Side-chain swaps in a minibinder against a Pseudomonadota tail assembly chaperone

The site on this tail assembly chaperone from Pseudomonadota posed a problem of mixed chemistry. Its helices presented acidic side chains, small hydroxyl groups and nonpolar patches close together, so a binder had to cover greasy surface while leaving the neighboring polar groups with a partner or with access to water. The binder was an 82-residue miniprotein that faced the site with two helices. Every structure and effect on binding described here came from a structure prediction model and its assessment of the interface, and none was measured.

Target sequence: MAQVIALGVGTEAFEFKVTNGEYNKFVDRMASGKSVQSAFNLLTATVDIKQRATLKDLLVDEENQPQAKLVMDLVGELTEAFTSDLPEVVKLQTSNSNSADAMATSNS

Starting binder: MTVAELDRAYPRKVRRRRAWHRLLRQDLNAALDRQSPGGGPEAEARRRRVLKFYDEMHAQSMPDLRQAYLELRREIAREEAA

This is the structural model for those sequences.
């Protein structure tokens, strides 16, 4: 099941359609030691096809090399959004550890 | 957006990012195990390098998030006062 995530970069909004398959590929490539390349691949593979060229131009420098900090910041926001799309957990009046205790129940 | 709404949203984002750090780190370790069954010096060196890079990226992202929150909070507060 694909999840659509919108992220803003400057004044432009980019839409990403992330599947478990693309996330798993990203994790495997990260584990192989190619962190910046893995992040760039995830971003360009999952962005709306109409926006892909624009995103690529934004992410690379004048020598067509990925700008590591920008790429890693953006993929961080994307993967955080993807993993946080688990059902929002209802906070059952616990102010101290809501994320941990609430993961087992729905919280609205 | 109001300052009060932002002040409520920021702690949620911090919790989400900490949860995300734990989850992705777990996924990375599982992938490292799959790629180097049995371990060894080369596998351990790669694990240290991959996790160090990721942990340092996450560690830097937390003050960056706080600064973004403070800057946005300042901007919204000025708008509410106008």
């Amino acid at each position: 099941m694909a999840q659509v995530i919108a992220l803003g970069v400057g004044t432009e909004a980019f839409e990403f359609k992330v599947t478990n398959g693309e996330y798993n590929k990203f994790v495997d490539r990260m584990a192989s030691g190619k962190s910046v390349q893995s992040a760039f691949n995830l971003l360009t593979a999952t962005v709306d096809i109409k926006q892909r060229a624009t995103l690529k131009d934004l992410l690379v420098d004048e020598e067509n090399q990925p700008q590591a900090k920008l790429v890693m910041d953006l993929v961080g926001e994307l993967t955080e959004a993807f993993t946080s799309d688990l059902p929002e957990v209802v906070k059952l009046q616990t102010s101290n550890s809501n994320s941990a205790d609430a993961m087992a129940t729905s919280n609205s | 957006m109001t300052v009060a709404e932002l002040d409520r949203a920021y702690p949620r984002k911090v919790r989400r990012r900490r949860a995300w750090h734990r989850l992705l780190r777990q996924d990375l370790n599982a992938a490292l195990d799959r790629q180097s069954p049995g371990g060894g010096p080369e596998a351990e060196a790669r694990r240290r390098r991959v996790l160090k890079f990721y942990d340092e990226m996450h560690a830097q992202s937390m003050p960056d998030l706080r600064q973004a929150y403070l800057e946005l909070r300042r901007e919204i507060a000025r708008e509410e006062a106008a």

In the starting model, the binder's first helix set K13, R16 and R17 against the target's acidic pair, E77 and E80, and laid W20 beside them. Farther along, binder L24, D27, L28 and L32 covered the target from Y23 to A31, and binder R34 paired with target D28. The second helix reached target A31, S35, K69 and M72. Each mutant was compared with the reference, meaning the best design up to that point, which at first was the starting binder.

The swap R46->Q, in the second helix, left predicted binding essentially unchanged. The arginine had only grazed target A31 and S32, whereas the glutamine hydrogen-bonded to their backbone. The binder shifted, and its R16 gained contact with target E80 and a salt bridge to E88. These additions brought no net advantage, and the swap was set aside.

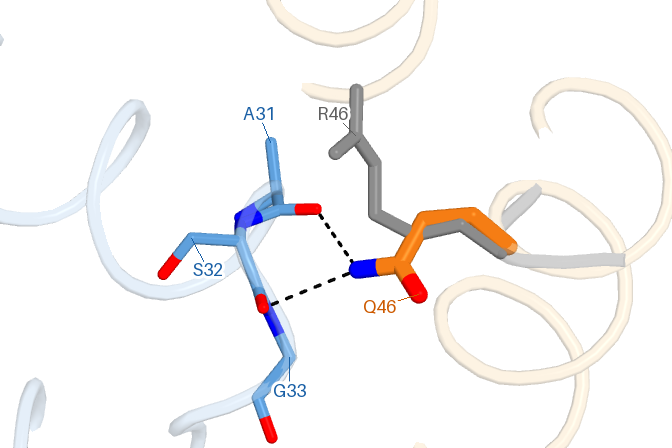
R46->Q beside target A31, S32 and G33, with the old side chain in gray, the new one in orange and target residues in blue. The close-ups each come from a single predicted structure, whose polar contacts are dashed; the text follows the consensus of the predictions, so the two can differ.

Together, R17->S and D27->Q in the first helix were predicted to weaken binding. Binder R17 had formed salt bridges with target E77 and E80, but the short, neutral serine scarcely reached E80. In a shifted pose, Q27 preserved the hydrogen bond to target Y23 and leaned on that residue instead of V27. The lost charge pairing was a plausible cause, although the two swaps were not separated.

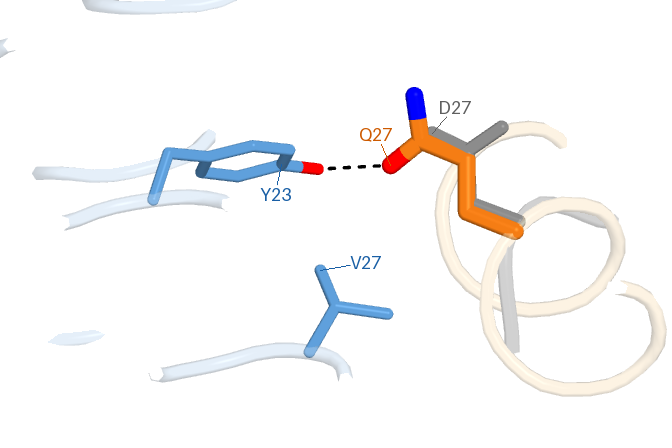
D27->Q with target Y23 and V27.

A mutant carrying D27->Y and L32->M was predicted to bind far worse. In the reference, binder D27 hydrogen-bonded to target Y23 and touched V27, while binder L32 rested on target A31. The mutant could not be placed reliably, so its contacts were unknown. A bulky ring may have fitted poorly where the small aspartate had been.

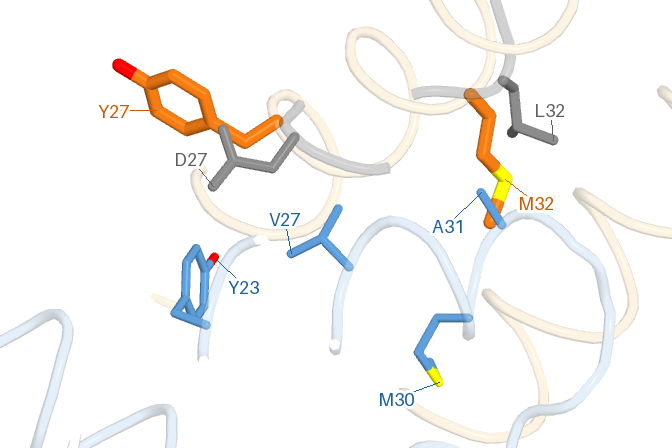
D27->Y and L32->M overlaid on the reference pose, with target Y23, V27, M30 and A31.

With L24->E and V50->W, one swap in each helix, predicted binding was greatly reduced. Binder L24 had lain against the target's aromatic Y23 and F26, and binder V50 against target A31. No trustworthy arrangement emerged for the mutant. Burying a carboxylate against rings is usually costly, and tryptophan needs much more room than valine, so either swap could have been responsible.

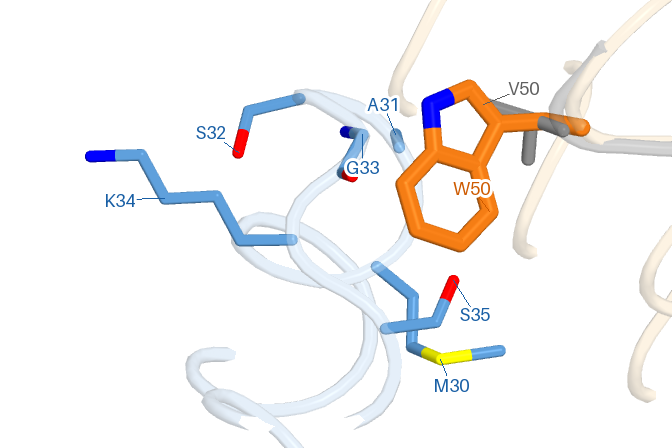
V50->W overlaid on the reference pose, with target residues M30 through S35.

The single swap W20->Y in the first helix was predicted to strengthen binding. Tryptophan had covered target G76, T79, E80 and T83 and hydrogen-bonded to T79. Tyrosine gave up G76 but kept the rest, including the hydrogen bond, and binder L23 came into contact with target T83. The smaller ring may have let the helix settle more closely while still supplying an aromatic face and a polar group. This mutant became the reference.

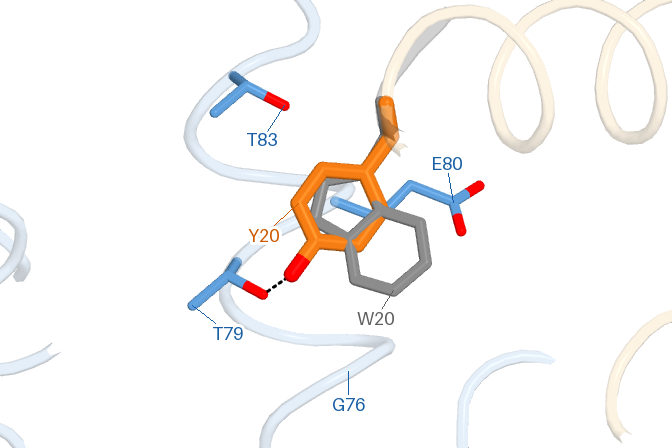
W20->Y among target G76, T79, E80 and T83.

Combining R17->L with R34->K was computed to be strongly unfavorable. Both arginines had made salt bridges from the first helix, R17 to target E77 and E80, and R34 to target D28. The model found no dependable placement for the mutant. Leucine removed a charge facing two acids, whereas lysine kept its charge with a shorter reach, which made position 17 the likelier cause on chemical grounds.

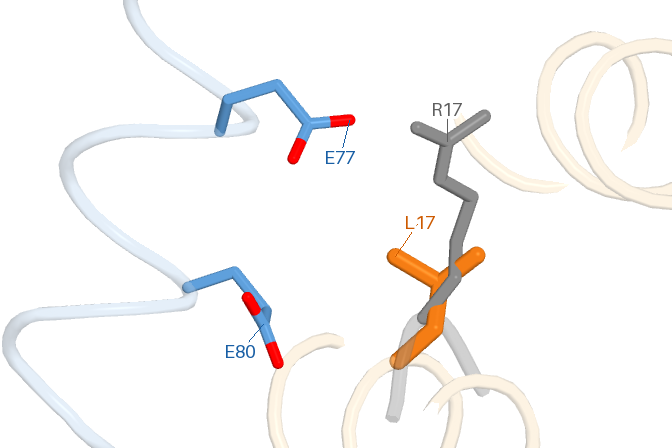
R17->L with target E77 and E80.

The L28->I mutant was predicted to bind worse. From the first helix, leucine had touched both M30 and A31 of the target, while isoleucine kept only A31 and the binder moved. The two side chains are the same size, but isoleucine branches nearer the backbone, so shape appeared to matter here as well as hydrophobicity.

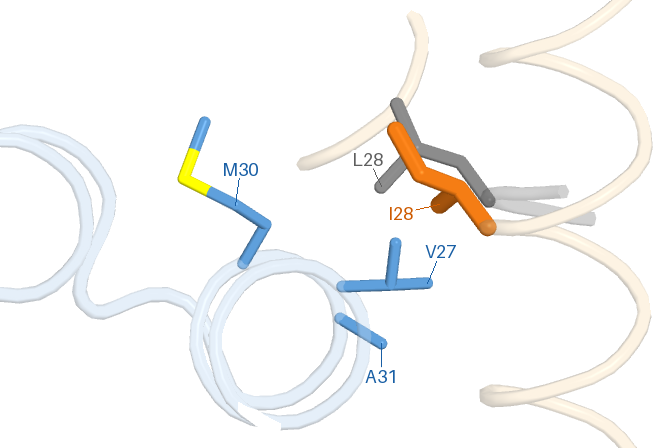
L28->I with target V27, M30 and A31.

When R46->Q was paired with F53->E in the second helix, predicted binding was improved. Q46 again replaced a glancing contact with hydrogen bonds to the backbone of target A31 and S32. Binder F53 had lain against target S35 and M72, and in the adjusted pose the glutamate hydrogen-bonded to S35 instead. Since R46->Q alone had made no difference, a polar partner for the serine hydroxyl may have supplied the gain, but F53->E was never tried alone and the two could have acted jointly. Both joined Y20 in the reference.

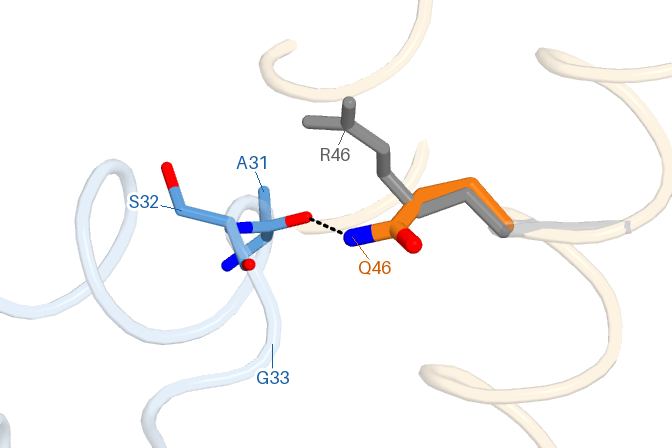
R46->Q with target A31, S32 and G33.

Swapping M57->H, also in the second helix, had no appreciable effect on predicted binding. Histidine kept methionine's contact with target M72 and added a hydrogen bond to D73 as the pose changed. The new bond may only have repaid the cost of taking water away from those polar groups. The reference kept M57.

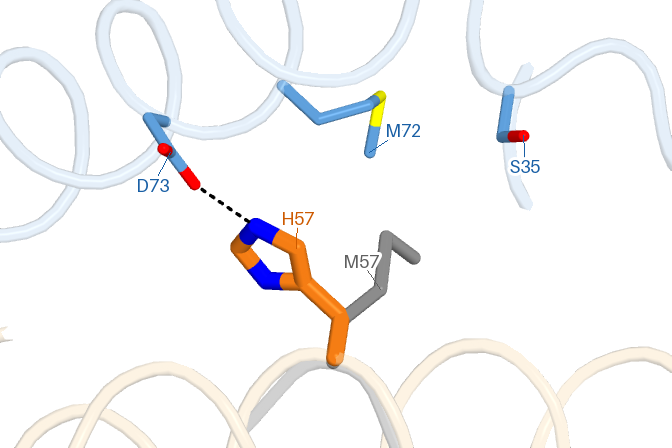
M57->H with target S35, M72 and D73.

At the binder's N-terminus, M1->F was computed to be unfavorable. Neither the methionine nor the phenylalanine held a persistent contact with the target from this loop position, so the contacts did not explain the result.

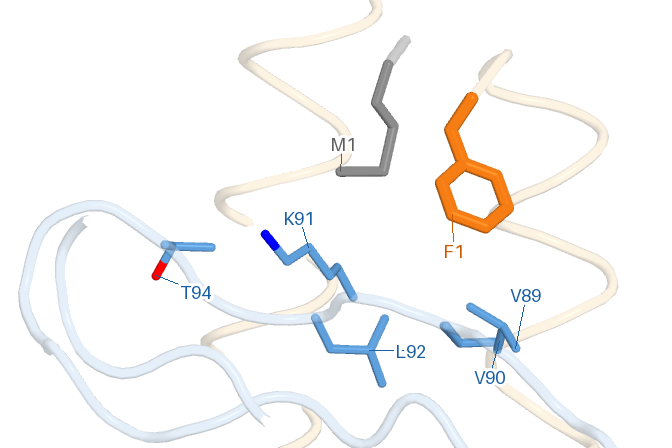
M1->F with target V89, V90, K91, L92 and T94.

At the same position, M1->K left predicted binding about where it was. Lysine likewise found no lasting partner. The binder shifted, its L72 meeting target A100 while its R16 left target S84, and these changes may have offset each other. M1 was retained.

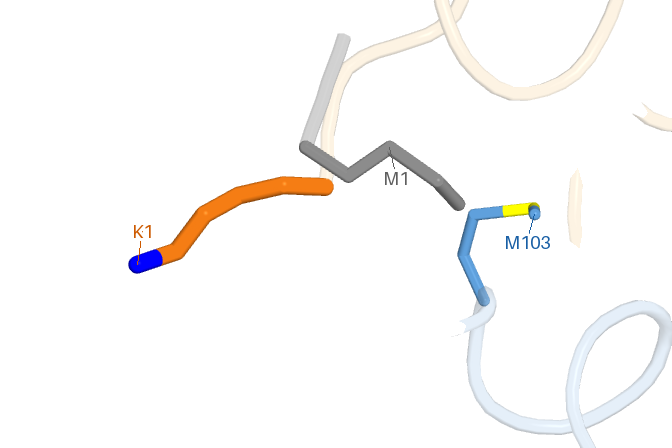
M1->K with target M103.

The pair K13->N and V50->Q was predicted to weaken binding severely. Binder K13 had bridged to target E77 and E80, and binder V50 had made a nonpolar contact with target A31. The mutant's position on the target was too uncertain to interpret. Asparagine removed a positive charge from the acidic patch, and glutamine put a longer, polar group opposite a methyl group, but their separate costs were unknown.

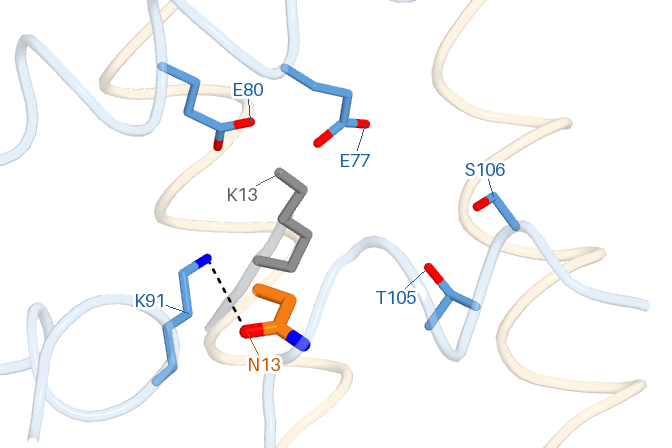
K13->N with target E77, E80, K91, T105 and S106.

After Y10->Q, early in the first helix, predicted binding fell sharply. The tyrosine had no consistent target contact in the reference, and the mutant gave no reliable complex, so the contacts offered no explanation. The ring may have supported the binder's own fold or its approach to the target's C-terminal segment.

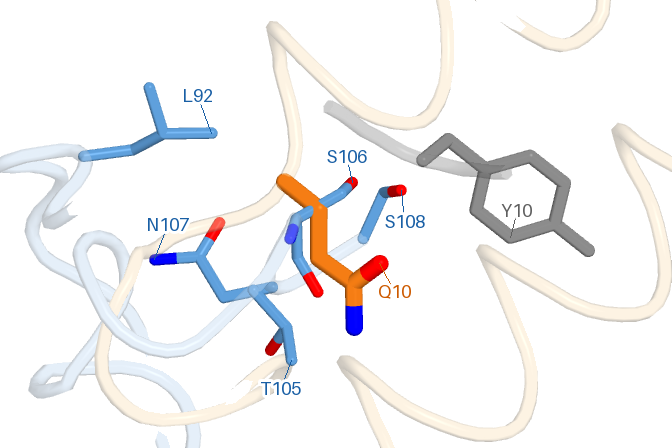
Y10->Q overlaid on the reference pose, with target L92 and T105 through S108.

Tried alone, L32->M was computed to be roughly neutral. Methionine rested on target A31 as leucine had, although the binder moved and its Q35 lost contact with that alanine. This tolerance suggested that D27->Y had caused most of the damage in the earlier double mutant, with the caveat that the reference had since changed. L32 stayed.

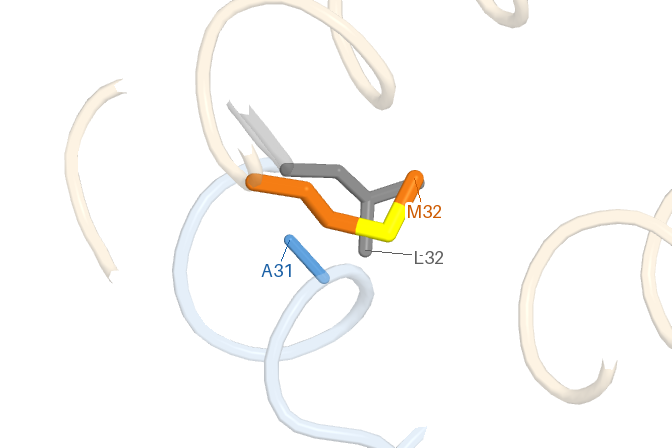
L32->M with target A31.

The A9->L mutant was predicted to bind about as well as the reference. Alanine, near the start of the first helix, had no regular partner, and leucine only brushed target M103 in a shifted pose. So light a touch probably buried little surface, and the swap was not kept.

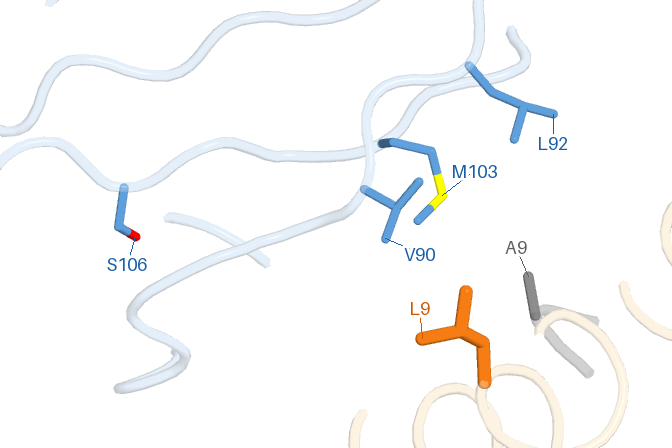
A9->L with target V90, L92, M103 and S106.

On its own, D27->V greatly reduced predicted binding. The aspartate had hydrogen-bonded to target Y23 and lain against both Y23 and V27. Valine kept only the contact with target V27, the binder moved, and its R16 came away from target S84. The tyrosine hydroxyl seemed to need a hydrogen-bonding partner, which valine could not provide. Glutamine had preserved that bond in a mutant with a milder predicted loss, while tyrosine at this position may have been too large to make it.

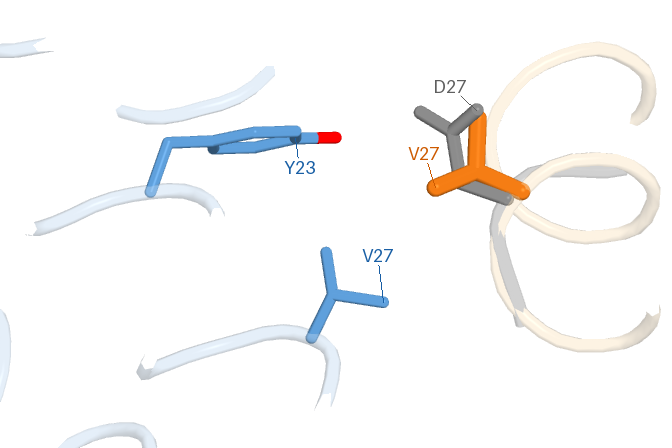
D27->V with target Y23 and V27.

The swap R17->P was computed to be highly unfavorable. It removed the side chain that had paired with target E77 and E80, and the model could no longer seat the binder with any certainty. Proline also lacks the backbone hydrogen that a helix needs, so distortion of the first helix may have compounded the lost charge.

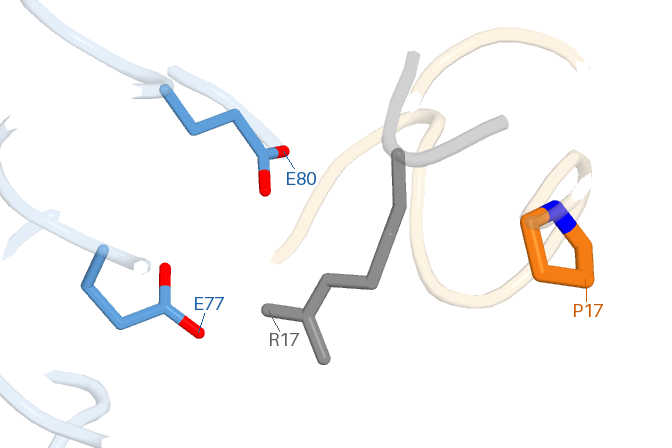
R17->P overlaid on the reference pose, with target E77 and E80.

With Y54->V in the second helix, the binder was predicted to bind better. Both side chains merely skimmed target M30, and the differences lay elsewhere. As the pose adjusted, binder L28 gained target V27 and binder L65 gained target M103, while binder Q35 lost its contact with target A31. Removing a bulky ring may have allowed the helices to close on these nonpolar surfaces. V54 was carried into the reference.

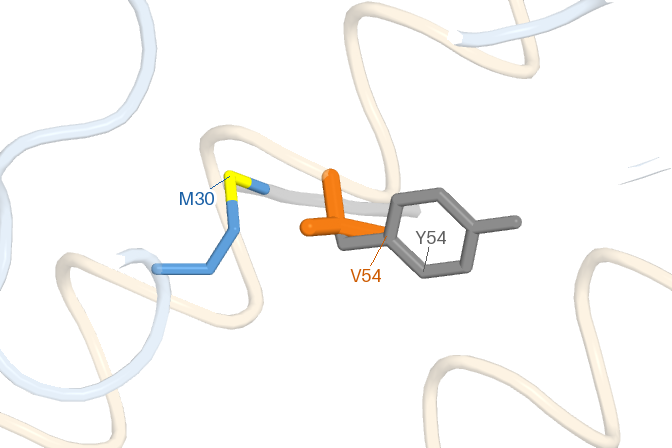
Y54->V with target M30.

Making R16->T and A68->M together left predicted binding much the same. In the first helix, arginine had touched target E80 and S84, and threonine kept only E80. In the second, alanine had been in marginal contact with target N96 and A100, and methionine found no stable partner. The pose changed, and binder L65 lost target M103. R16 made no salt bridge in this reference, which may explain why its charge was dispensable. Neither swap was adopted.

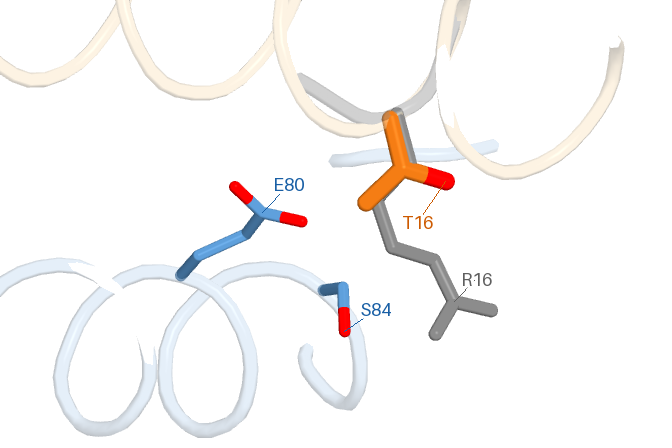
R16->T with target E80 and S84.

The best design overall carried W20->Y, R46->Q, F53->E and Y54->V. It was predicted to bind far better than the starting binder, and its interface was modelled with confidence.

Final binder: MTVAELDRAYPRKVRRRRAYHRLLRQDLNAALDRQSPGGGPEAEAQRRRVLKEVDEMHAQSMPDLRQAYLELRREIAREEAA

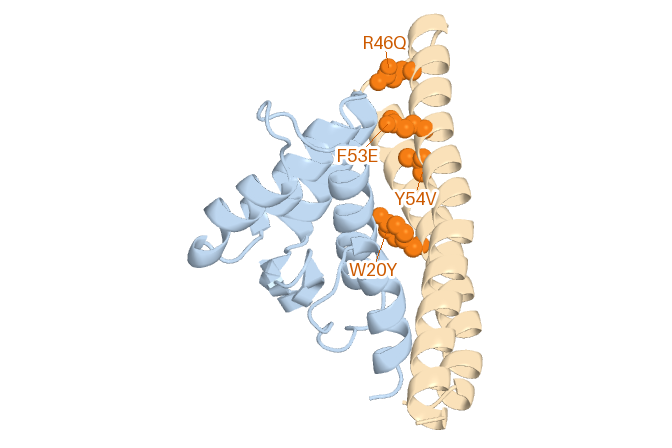
The whole final complex, with the target in pale blue, the binder in pale orange and the side chains that differ from the start (Y20, Q46, E53 and V54) as orange spheres.

Taken together, the predictions favored long, positively charged side chains at binder positions 13 and 17, facing target E77 and E80. Every mutant that lost either was predicted to bind worse, although each also involved a second swap or a proline. Beside that patch, tyrosine was preferred to tryptophan at position 20, where it hydrogen-bonded to target T79. Position 27 favored a small hydrogen-bond acceptor for target Y23, and position 28 favored leucine over isoleucine against target V27, M30 and A31. Leucine and methionine served about equally at 32, while the case for nonpolar residues of modest size at 24 and 50 rested on double mutants.

On the second helix, the predictions favored Q46 and E53 as a pair, bonding to the target backbone at A31 and S32 and to S35, along with valine rather than tyrosine at 54. They also favored keeping binder Y10, which in the final model joined A9, L65 and Y69 around target M103. The changes to avoid were loss of charge opposite the acidic pair, proline at 17, a nonpolar or bulky residue at 27, and glutamine at 10. An added hydrogen bond or a light peripheral contact was not in itself enough to improve predicted binding.